The target is isopentenyl-diphosphate delta-isomerase, and its sequence, as modelled here, is: MTSSVEWLTLVDAHDRPVGVAEKLSVHRDGRLHRAFSVVVVDAQGRWLLQRRAADKYHAGGLWSNTCCGHPRPHEATPVAARRRLGEEMGLTLVLVPAFRFRYRARLNNGLVEHEWDHVFVAFADDAPRPDPREVSDWCWVDPSALDRAVRSDGAAFTPWFRILLAPLRAWLAARRPS
The starting binder is a minibinder of 77 residues: MDKKLYDKYYEKYKNLDDESAKKVFKKLNKIIAERLEKLNGIKFDENFELPPPGFTYQEQVAIKLMIIRQLDKELEE

Backbone model:
Amino acid sequence: MTSSVEWLTLVDAHDRPVGVAEKLSVHRDGRLHRAFSVVVVDAQGRWLLQRRAADKYHAGGLWSNTCCGHPRPHEATPVAARRRLGEEMGLTLVLVPAFRFRYRARLNNGLVEHEWDHVFVAFADDAPRPDPREVSDWCWVDPSALDRAVRSDGAAFTPWFRILLAPLRAWLAARRPS
Amino acid sequence: MDKKLYDKYYEKYKNLDDESAKKVFKKLNKIIAERLEKLNGIKFDENFELPPPGFTYQEQVAIKLMIIRQLDKELEE
Repeated sequence: MTSSVEWLTLVDAHDRPVGVAEKLSVHRDGRLHRAFSVVVVDAQGRWLLQRRAADKYHAGGLWSNTCCGHPRPHEATPVAARRRLGEEMGLTLVLVPAFRFRYRARLNNGLVEHEWDHVFVAFADDAPRPDPREVSDWCWVDPSALDRAVRSDGAAFTPWFRILLAPLRAWLAARRPS
Repeated sequence: MDKKLYDKYYEKYKNLDDESAKKVFKKLNKIIAERLEKLNGIKFDENFELPPPGFTYQEQVAIKLMIIRQLDKELEE
């Protein structure tokens, strides 16, 4: 009936796997683990954002990138990112690895995110079909409007999204379009 | 706008040799981490890397300078 235990991949400072641990304990104790973030960019350069469902126990109710999550033990990170994009947003897309970063942030419910976050981009115009248990809203947003929104109301956005915004804009500017 | 800024920085640093470019972008990582910590109250370690495929060290310098400029604009507000 309930699949209640989620195991995360623990990593060291160099992003090398060193073990596994249960998701709640990882976030309670602030243990360094692997995660991913996906951003879908349309042909006009707009980013697909989601609003996290209010009852999610980390960062519920906040706006964030298209999709994020954690690879399962022994699951390759790009495979996990594609799987969760399908589960959360109903999208099956080709993912391009962009960059990764490490951060530590206290969340609004007393939990801690301490992650090596692997960032992926997909280029598509497809409308999402989100799972309403996980996603309460979505929109396409021009990244220049995002800069203003985060500056004026940063508390409405997840910490990892606030971190990845400038690096992702720079990555997109540097890549060669085909 | 973003593409123009990238091109400006790339033009300035494209002729650095690889060893010089490596030293520069490692220093820029430290600056990025400092800016993000100040802006967000979040510790951002020195292992911030952009993906290697398709980017030379000189391109990575330009990318990191762009990030710093954007973060400095945010801190001015």

Let's look at the site. On the target, one strand running from Ala98 to Ala105 lies near helical residues that include Ile163, Pro167, Ala170, Trp171 and Ala174. Two kinds of chemistry are mixed here. There are greasy and aromatic surfaces, such as Phe99, Phe101 and Trp171, and there are many arginines: Arg100, Arg102, Arg104, Arg151, Arg162 and Arg169. Asp147 is an acidic exception. The starting binder lays its own strand, residues 48 to 51, along the target strand, and sets its helices against the target's helices.

Every structure and every outcome I describe is computed, not measured, so whether any of these designs binds is unknown. Each variant is built on the best design so far, which I call the parent.

We begin with L36N, I63R and L71I, and the modelled interaction gets much weaker. The parent stays. In it, Leu36 rests against the target's Ile163, Ile63 against Ala170 and Ala174, and Leu71 against Ala166. The model can't place the variant reliably, so we have no new contacts to read. A likely reason is that two of the mutations put polar or charged groups where the parent has greasy ones, but the three can't be separated.

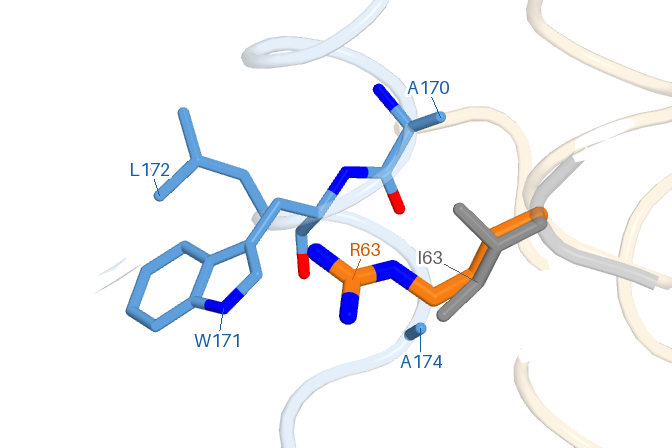
Close-up of I63R, laid onto the earlier design's pose, with the old side chain in gray, the new one in orange and target residues Ala170, Trp171, Leu172 and Ala174 in blue. Here and below, any dashes link polar atoms that lie close in one sampled model; a bond that most other predictions lack is treated as absent in the text.

The next variant carries Y6I and I42R. This pair is predicted to be strongly damaging, and the parent is kept. Tyr6, on the binder's first helix, sits against Ala173 and Ala174. Ile42, in a loop, nestles among Tyr103, Ala105, Pro159 and Ile163. Again the variant has no dependable placement. Arginine at 42 probably suits that mostly nonpolar pocket poorly, though Y6I may share the blame.

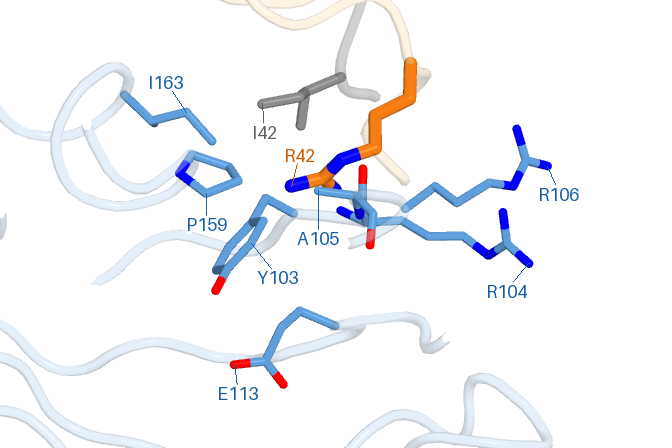
Close-up of I42R, laid onto the earlier design's pose, near target residues Tyr103, Arg104, Ala105, Pro159 and Ile163.

Now L50A with I63L: the modelled interaction gets much weaker, and the parent stands. Leu50, on the binder's strand, covers the target's Phe99, while Ile63, on the third helix, meets Ala170 and Ala174. With no trustworthy pose for the variant, we can only infer. Alanine is smaller than leucine and would leave less greasy surface against Phe99. What I63L contributes is unclear.

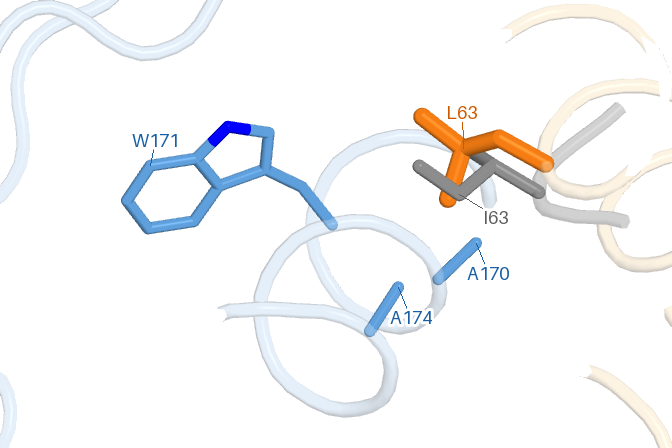
Close-up of I63L beside target residues Ala170, Trp171 and Ala174.

Take F55L and E77D together. They are predicted to be damaging, so neither is carried forward. In the parent, Phe55 lies in a loop against Trp171, Ala174 and Arg175; Leu55 holds no lasting contact with the target. Asp77 only grazes Arg151, which Glu77 had reached more fully, and the binder's Asp2 loses its salt bridge with Arg169. The smaller, non-aromatic side chain at 55 may be part of the cost.

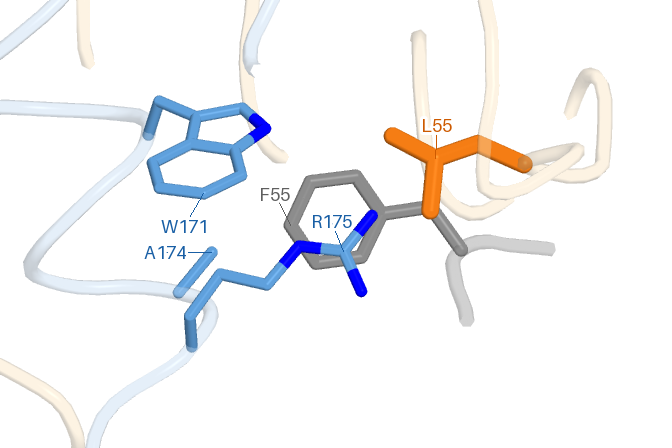
Close-up of F55L beside target residues Trp171, Ala174 and Arg175.

Here is a single mutation, Y6L, and the modelled interaction gets weaker. The parent holds its place. Curiously, Leu6 still touches Ala173 and Ala174, just as Tyr6 does. The differences appear elsewhere: Ile42 leaves Tyr103, Phe48 leaves Pro167, and Glu49 loses its salt bridge with Arg100. The contacts at position 6 itself don't explain the result.

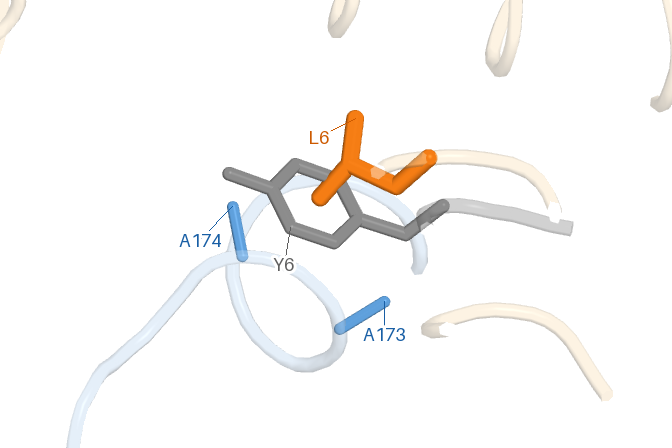
Close-up of Y6L beside target residues Ala173 and Ala174.

With Y6K, D45R and Q70E, the prediction is strongly damaging, and we keep the parent. Asp45, in a loop, forms a salt bridge with Arg102, and Gln70, on the third helix, hydrogen-bonds to Asp147. The variant can't be placed with any assurance. Charge offers a plausible reason: D45R would set positive near positive, and Q70E negative near negative. Which mutation matters most can't be told.

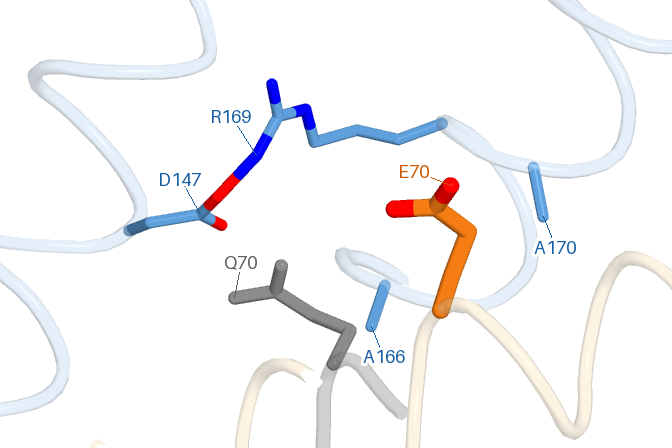
Close-up of Q70E beside target residues Asp147, Ala166, Arg169 and Ala170.

Next comes E49Y, alone. The modelled interaction gets much stronger, and this variant becomes the parent. Glu49 sits on the binder's strand, with a salt bridge and a backbone-to-backbone hydrogen bond to Arg100. Tyr49 gives up both and lies against Phe99 and Pro167 instead. Neighbouring Phe48 and Leu50 gain backbone hydrogen bonds to Arg102 and Arg100, although Ile42 loses Tyr103 and Ile163. The likely gain is an aromatic ring on a greasy patch, worth more here than one charge pair.

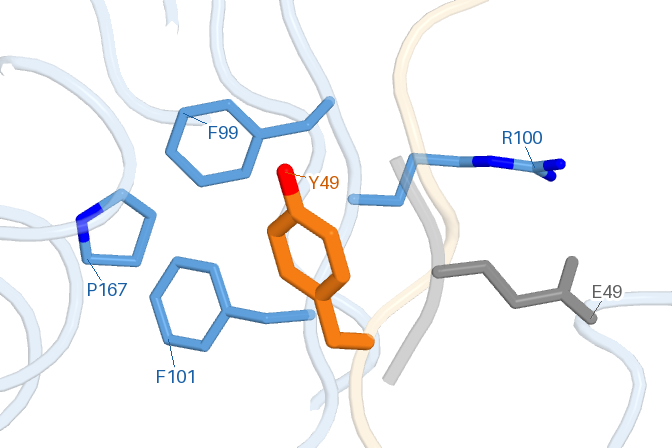
Close-up of E49Y, with the old binder laid onto the new pose, beside target residues Phe99, Arg100, Phe101 and Pro167.

D45F is also a single mutation, and it is predicted to be damaging. The parent remains. Phe45 exchanges the salt bridge with Arg102 for contacts with Arg102, Arg104 and His114, and Ile42 and Met66 even pick up neighbours. By contact count alone we might expect a gain. The probable cost is the lost negative charge, in a region crowded with arginines.

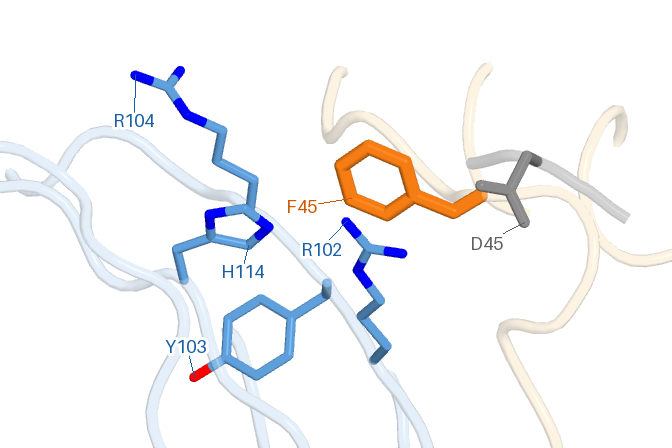
Close-up of D45F beside target residues Arg102, Tyr103, Arg104 and His114.

Now P52F and L71V. The modelled interaction gets stronger, and both mutations go into the new parent. Pro52, in a loop, touches only Trp171; Phe52 reaches Phe99 as well. Val71 merely brushes Ala166, which Leu71 covered better. Elsewhere, the backbone of Asn40 now hydrogen-bonds to Arg162 and Ile42 regains Ile163, while Asp45 drops its salt bridge with Arg102. The larger aromatic surface at 52 may help, but the pair is never split.

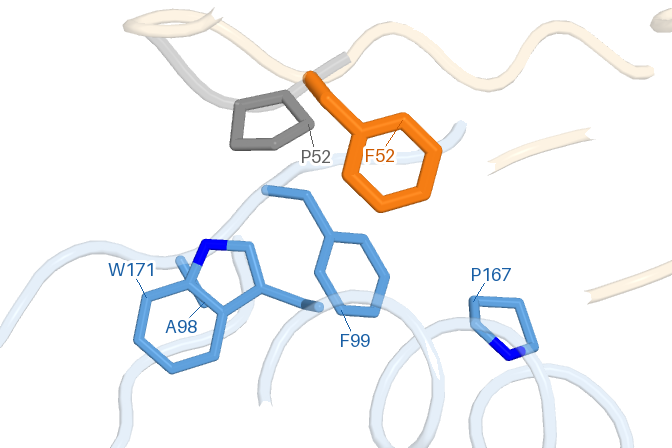
Close-up of P52F beside target residues Ala98, Phe99, Pro167 and Trp171.

The variant with L36W and N40G fares far worse: its modelled interaction gets much weaker, and the parent is unchanged. Trp36, on the second helix, does gain contact with Ile163 and Pro167. Gly40, however, loses the backbone hydrogen bond to Arg162 and most of its contact there, and Ile67 moves off Ala170. Glycine has no side chain to cover Arg162, which may contribute, but the tryptophan isn't cleared either.

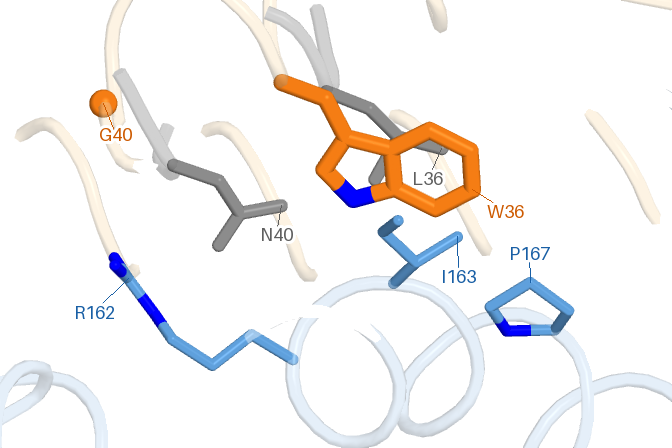
Close-up of L36W and N40G beside target residues Arg162, Ile163 and Pro167.

D2F and N47S leave the prediction about where it was. They look tolerated, but they aren't carried forward. Phe2 rests against Arg169, where Asp2 had a salt bridge. Ser47, in a loop, keeps the backbone hydrogen bond to Arg102, and its side chain adds one to the backbone of Arg104. Serine is small and polar, like asparagine, which fits so mild an effect.

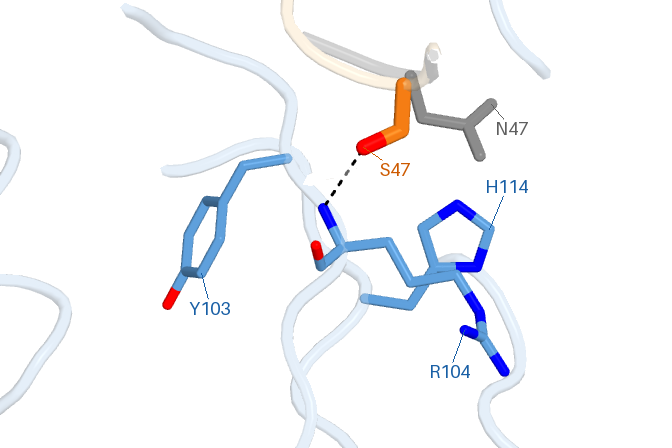
Close-up of N47S beside target residues Tyr103, Arg104 and His114.

Consider F44A, I63F and E74Y. The modelled interaction gets much weaker, and the parent stays. Phe44, in a loop, covers Tyr103 and Ile163; Ala44 finds no stable partner. Phe63 shifts from Ala174 to Trp171 while keeping Ala170. Tyr74 looks promising, with a hydrogen bond to Asp147 where Glu74 had only a like charge nearby. Alanine's small size at 44 is a reasonable suspect, though three mutations arrive together.

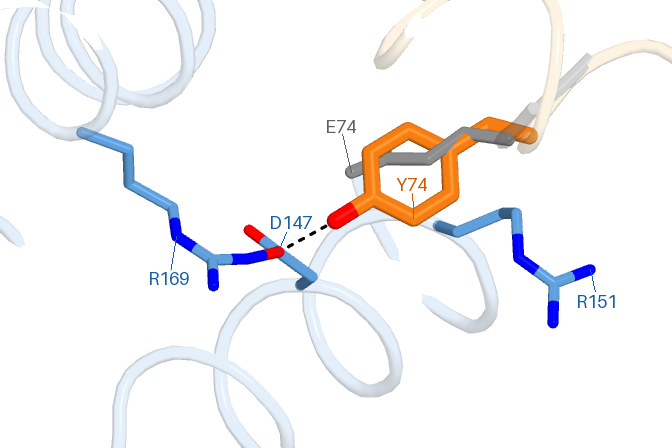
Close-up of E74Y beside target residues Asp147, Arg151 and Arg169.

L50R, E74Q and E77A are predicted to be strongly damaging as a set, so the parent holds. Leu50 touches Phe99 and Pro167. Arg50 turns up instead against His14, Arg100 and Trp116, with its charge close to that of Arg100. Gln74 gains a hydrogen bond to Asp147, and Ala77 still meets Arg151, but Asn40 loses its contacts with Arg162. Positive beside positive at 50 is the likeliest problem, not a proven one.

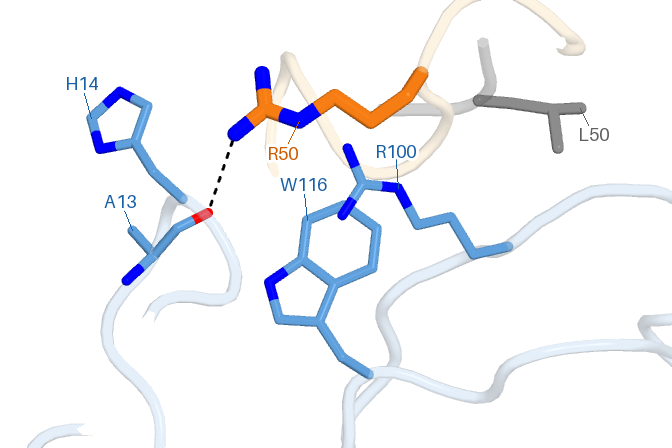
Close-up of L50R, with the old binder laid onto the new pose, beside target residues Ala13, His14, Arg100 and Trp116.

For Y6F, N47D and P51E, the modelled interaction gets stronger, and all three enter the new parent. Phe6 stays against Ala174, as Tyr6 did. Asp47 forms a salt bridge with Arg102, a backbone-to-backbone hydrogen bond with Arg104 and a hydrogen bond with His114. Glu51, on the strand, gains a salt bridge and a backbone-to-backbone hydrogen bond with Arg100, while Pro51's contact with Trp116 goes. Two new acids facing arginines plausibly help, but no variant isolates them.

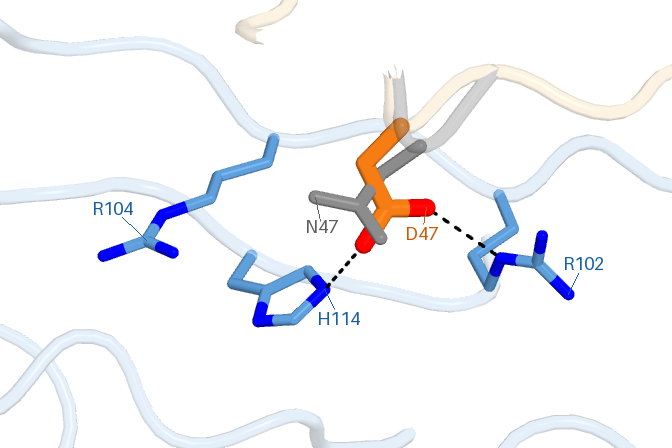
Close-up of N47D beside target residues Arg102, Arg104 and His114.

N40K comes with E74R, and the modelled interaction gets weaker. Neither is kept. Lys40 loses the backbone hydrogen bond to Arg162 and only skims that residue. Arg74 wins a salt bridge with Asp147 but gives up the one Glu74 makes with Arg151, and its charge now sits near Arg169. Extra positive charge in arginine-rich surroundings may outweigh the new pairing.

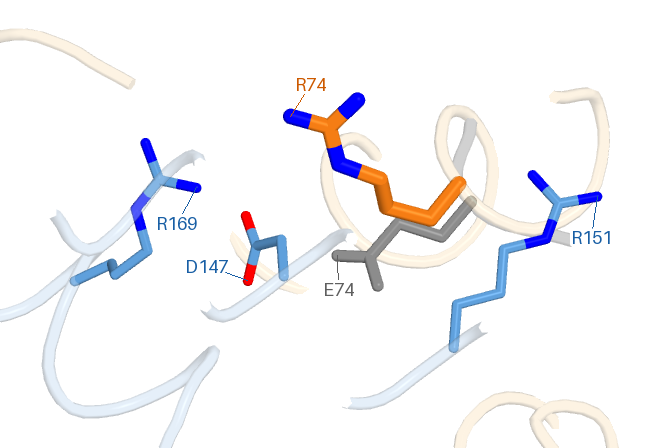
Close-up of E74R beside target residues Asp147, Arg151 and Arg169.

K3P and N40H are predicted to be tolerated, with essentially no change, and the parent continues. Position 3, on the first helix, has only slight contact with the target either way. His40 preserves the backbone hydrogen bond to Arg162, and its side chain adds another to that residue's backbone. The extra bond brings no visible benefit, and the contacts don't say why.

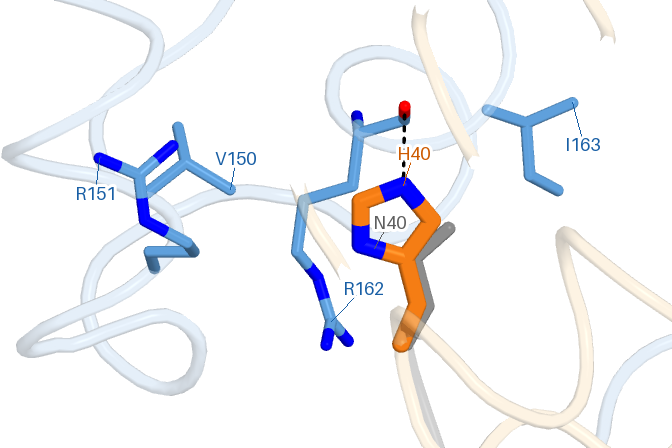
Close-up of N40H beside target residues Val150, Arg151, Arg162 and Ile163.

Then N40D, D47N and F48I: the modelled interaction gets weaker, and the parent stays. Asp40 still leans on Arg162 but loses the backbone hydrogen bond. Asn47 retains only a light touch on Arg102, without the salt bridge or the hydrogen bonds to Arg104 and His114. Ile48 settles against Ile163, yet Ile42 leaves it. Neutral asparagine can't replace aspartate's charge pairing, which probably hurts, though the other two may contribute.

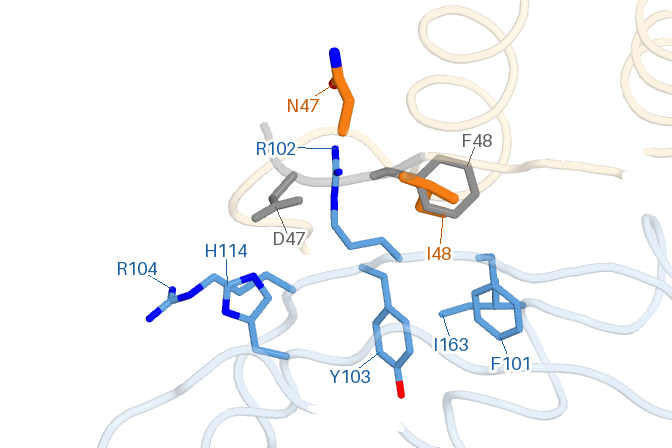
Close-up of D47N and F48I beside target residues Phe101, Arg102, Tyr103, Arg104, His114 and Ile163.

The best design overall is therefore the parent we have just used. It carries Y6F, N47D, E49Y, P51E, P52F and L71V, and its predicted interaction is much stronger than the starting binder's: MDKKLFDKYYEKYKNLDDESAKKVFKKLNKIIAERLEKLNGIKFDEDFYLEFPGFTYQEQVAIKLMIIRQVDKELEE

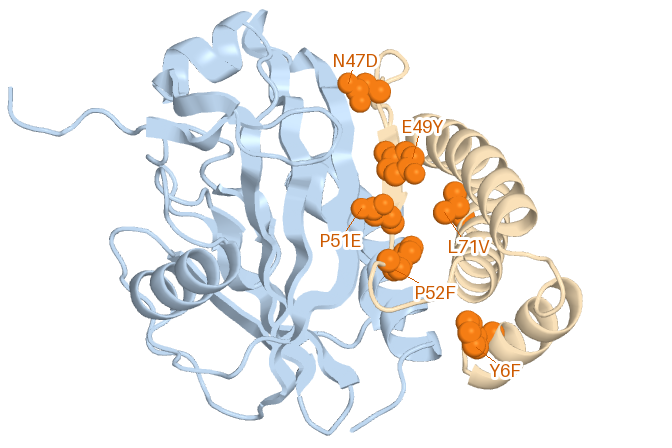
The whole final complex, with the target in pale blue, the binder in pale orange and the side chains that differ from the start as orange spheres.

So what does this target want, as far as the predictions go? They favor a greasy, partly aromatic core. Tyr49 has the clearest support, because E49Y is tested alone. Phe52 belongs to a favorable pair, and Leu50, Phe55 and Phe44 each sit where the replacements tried come with weaker predictions. Ile42 and Ile63 also look worth keeping, though their replacements never appear alone. At position 6, leucine alone is predicted to weaken the interaction, while phenylalanine arrives in a favorable set.

Around that core, the predictions favor acids that face arginines: Asp45 and Asp47 near Arg102, and Glu51 near Arg100. Only position 45 has a single-mutation test behind it. An acid isn't best everywhere, as E49Y shows. At position 40, asparagine or histidine keeps the backbone hydrogen bond to Arg162; glycine, lysine and aspartate lose it, each in a weaker combination.

What should we avoid? Chiefly, new positive charge: every variant that introduces an arginine or lysine at this interface is predicted to be weaker, always alongside other mutations. Cutting down large greasy side chains also looks risky. And an added contact isn't proof of a gain: D45F and E74Y both make new ones in variants that are predicted to do worse.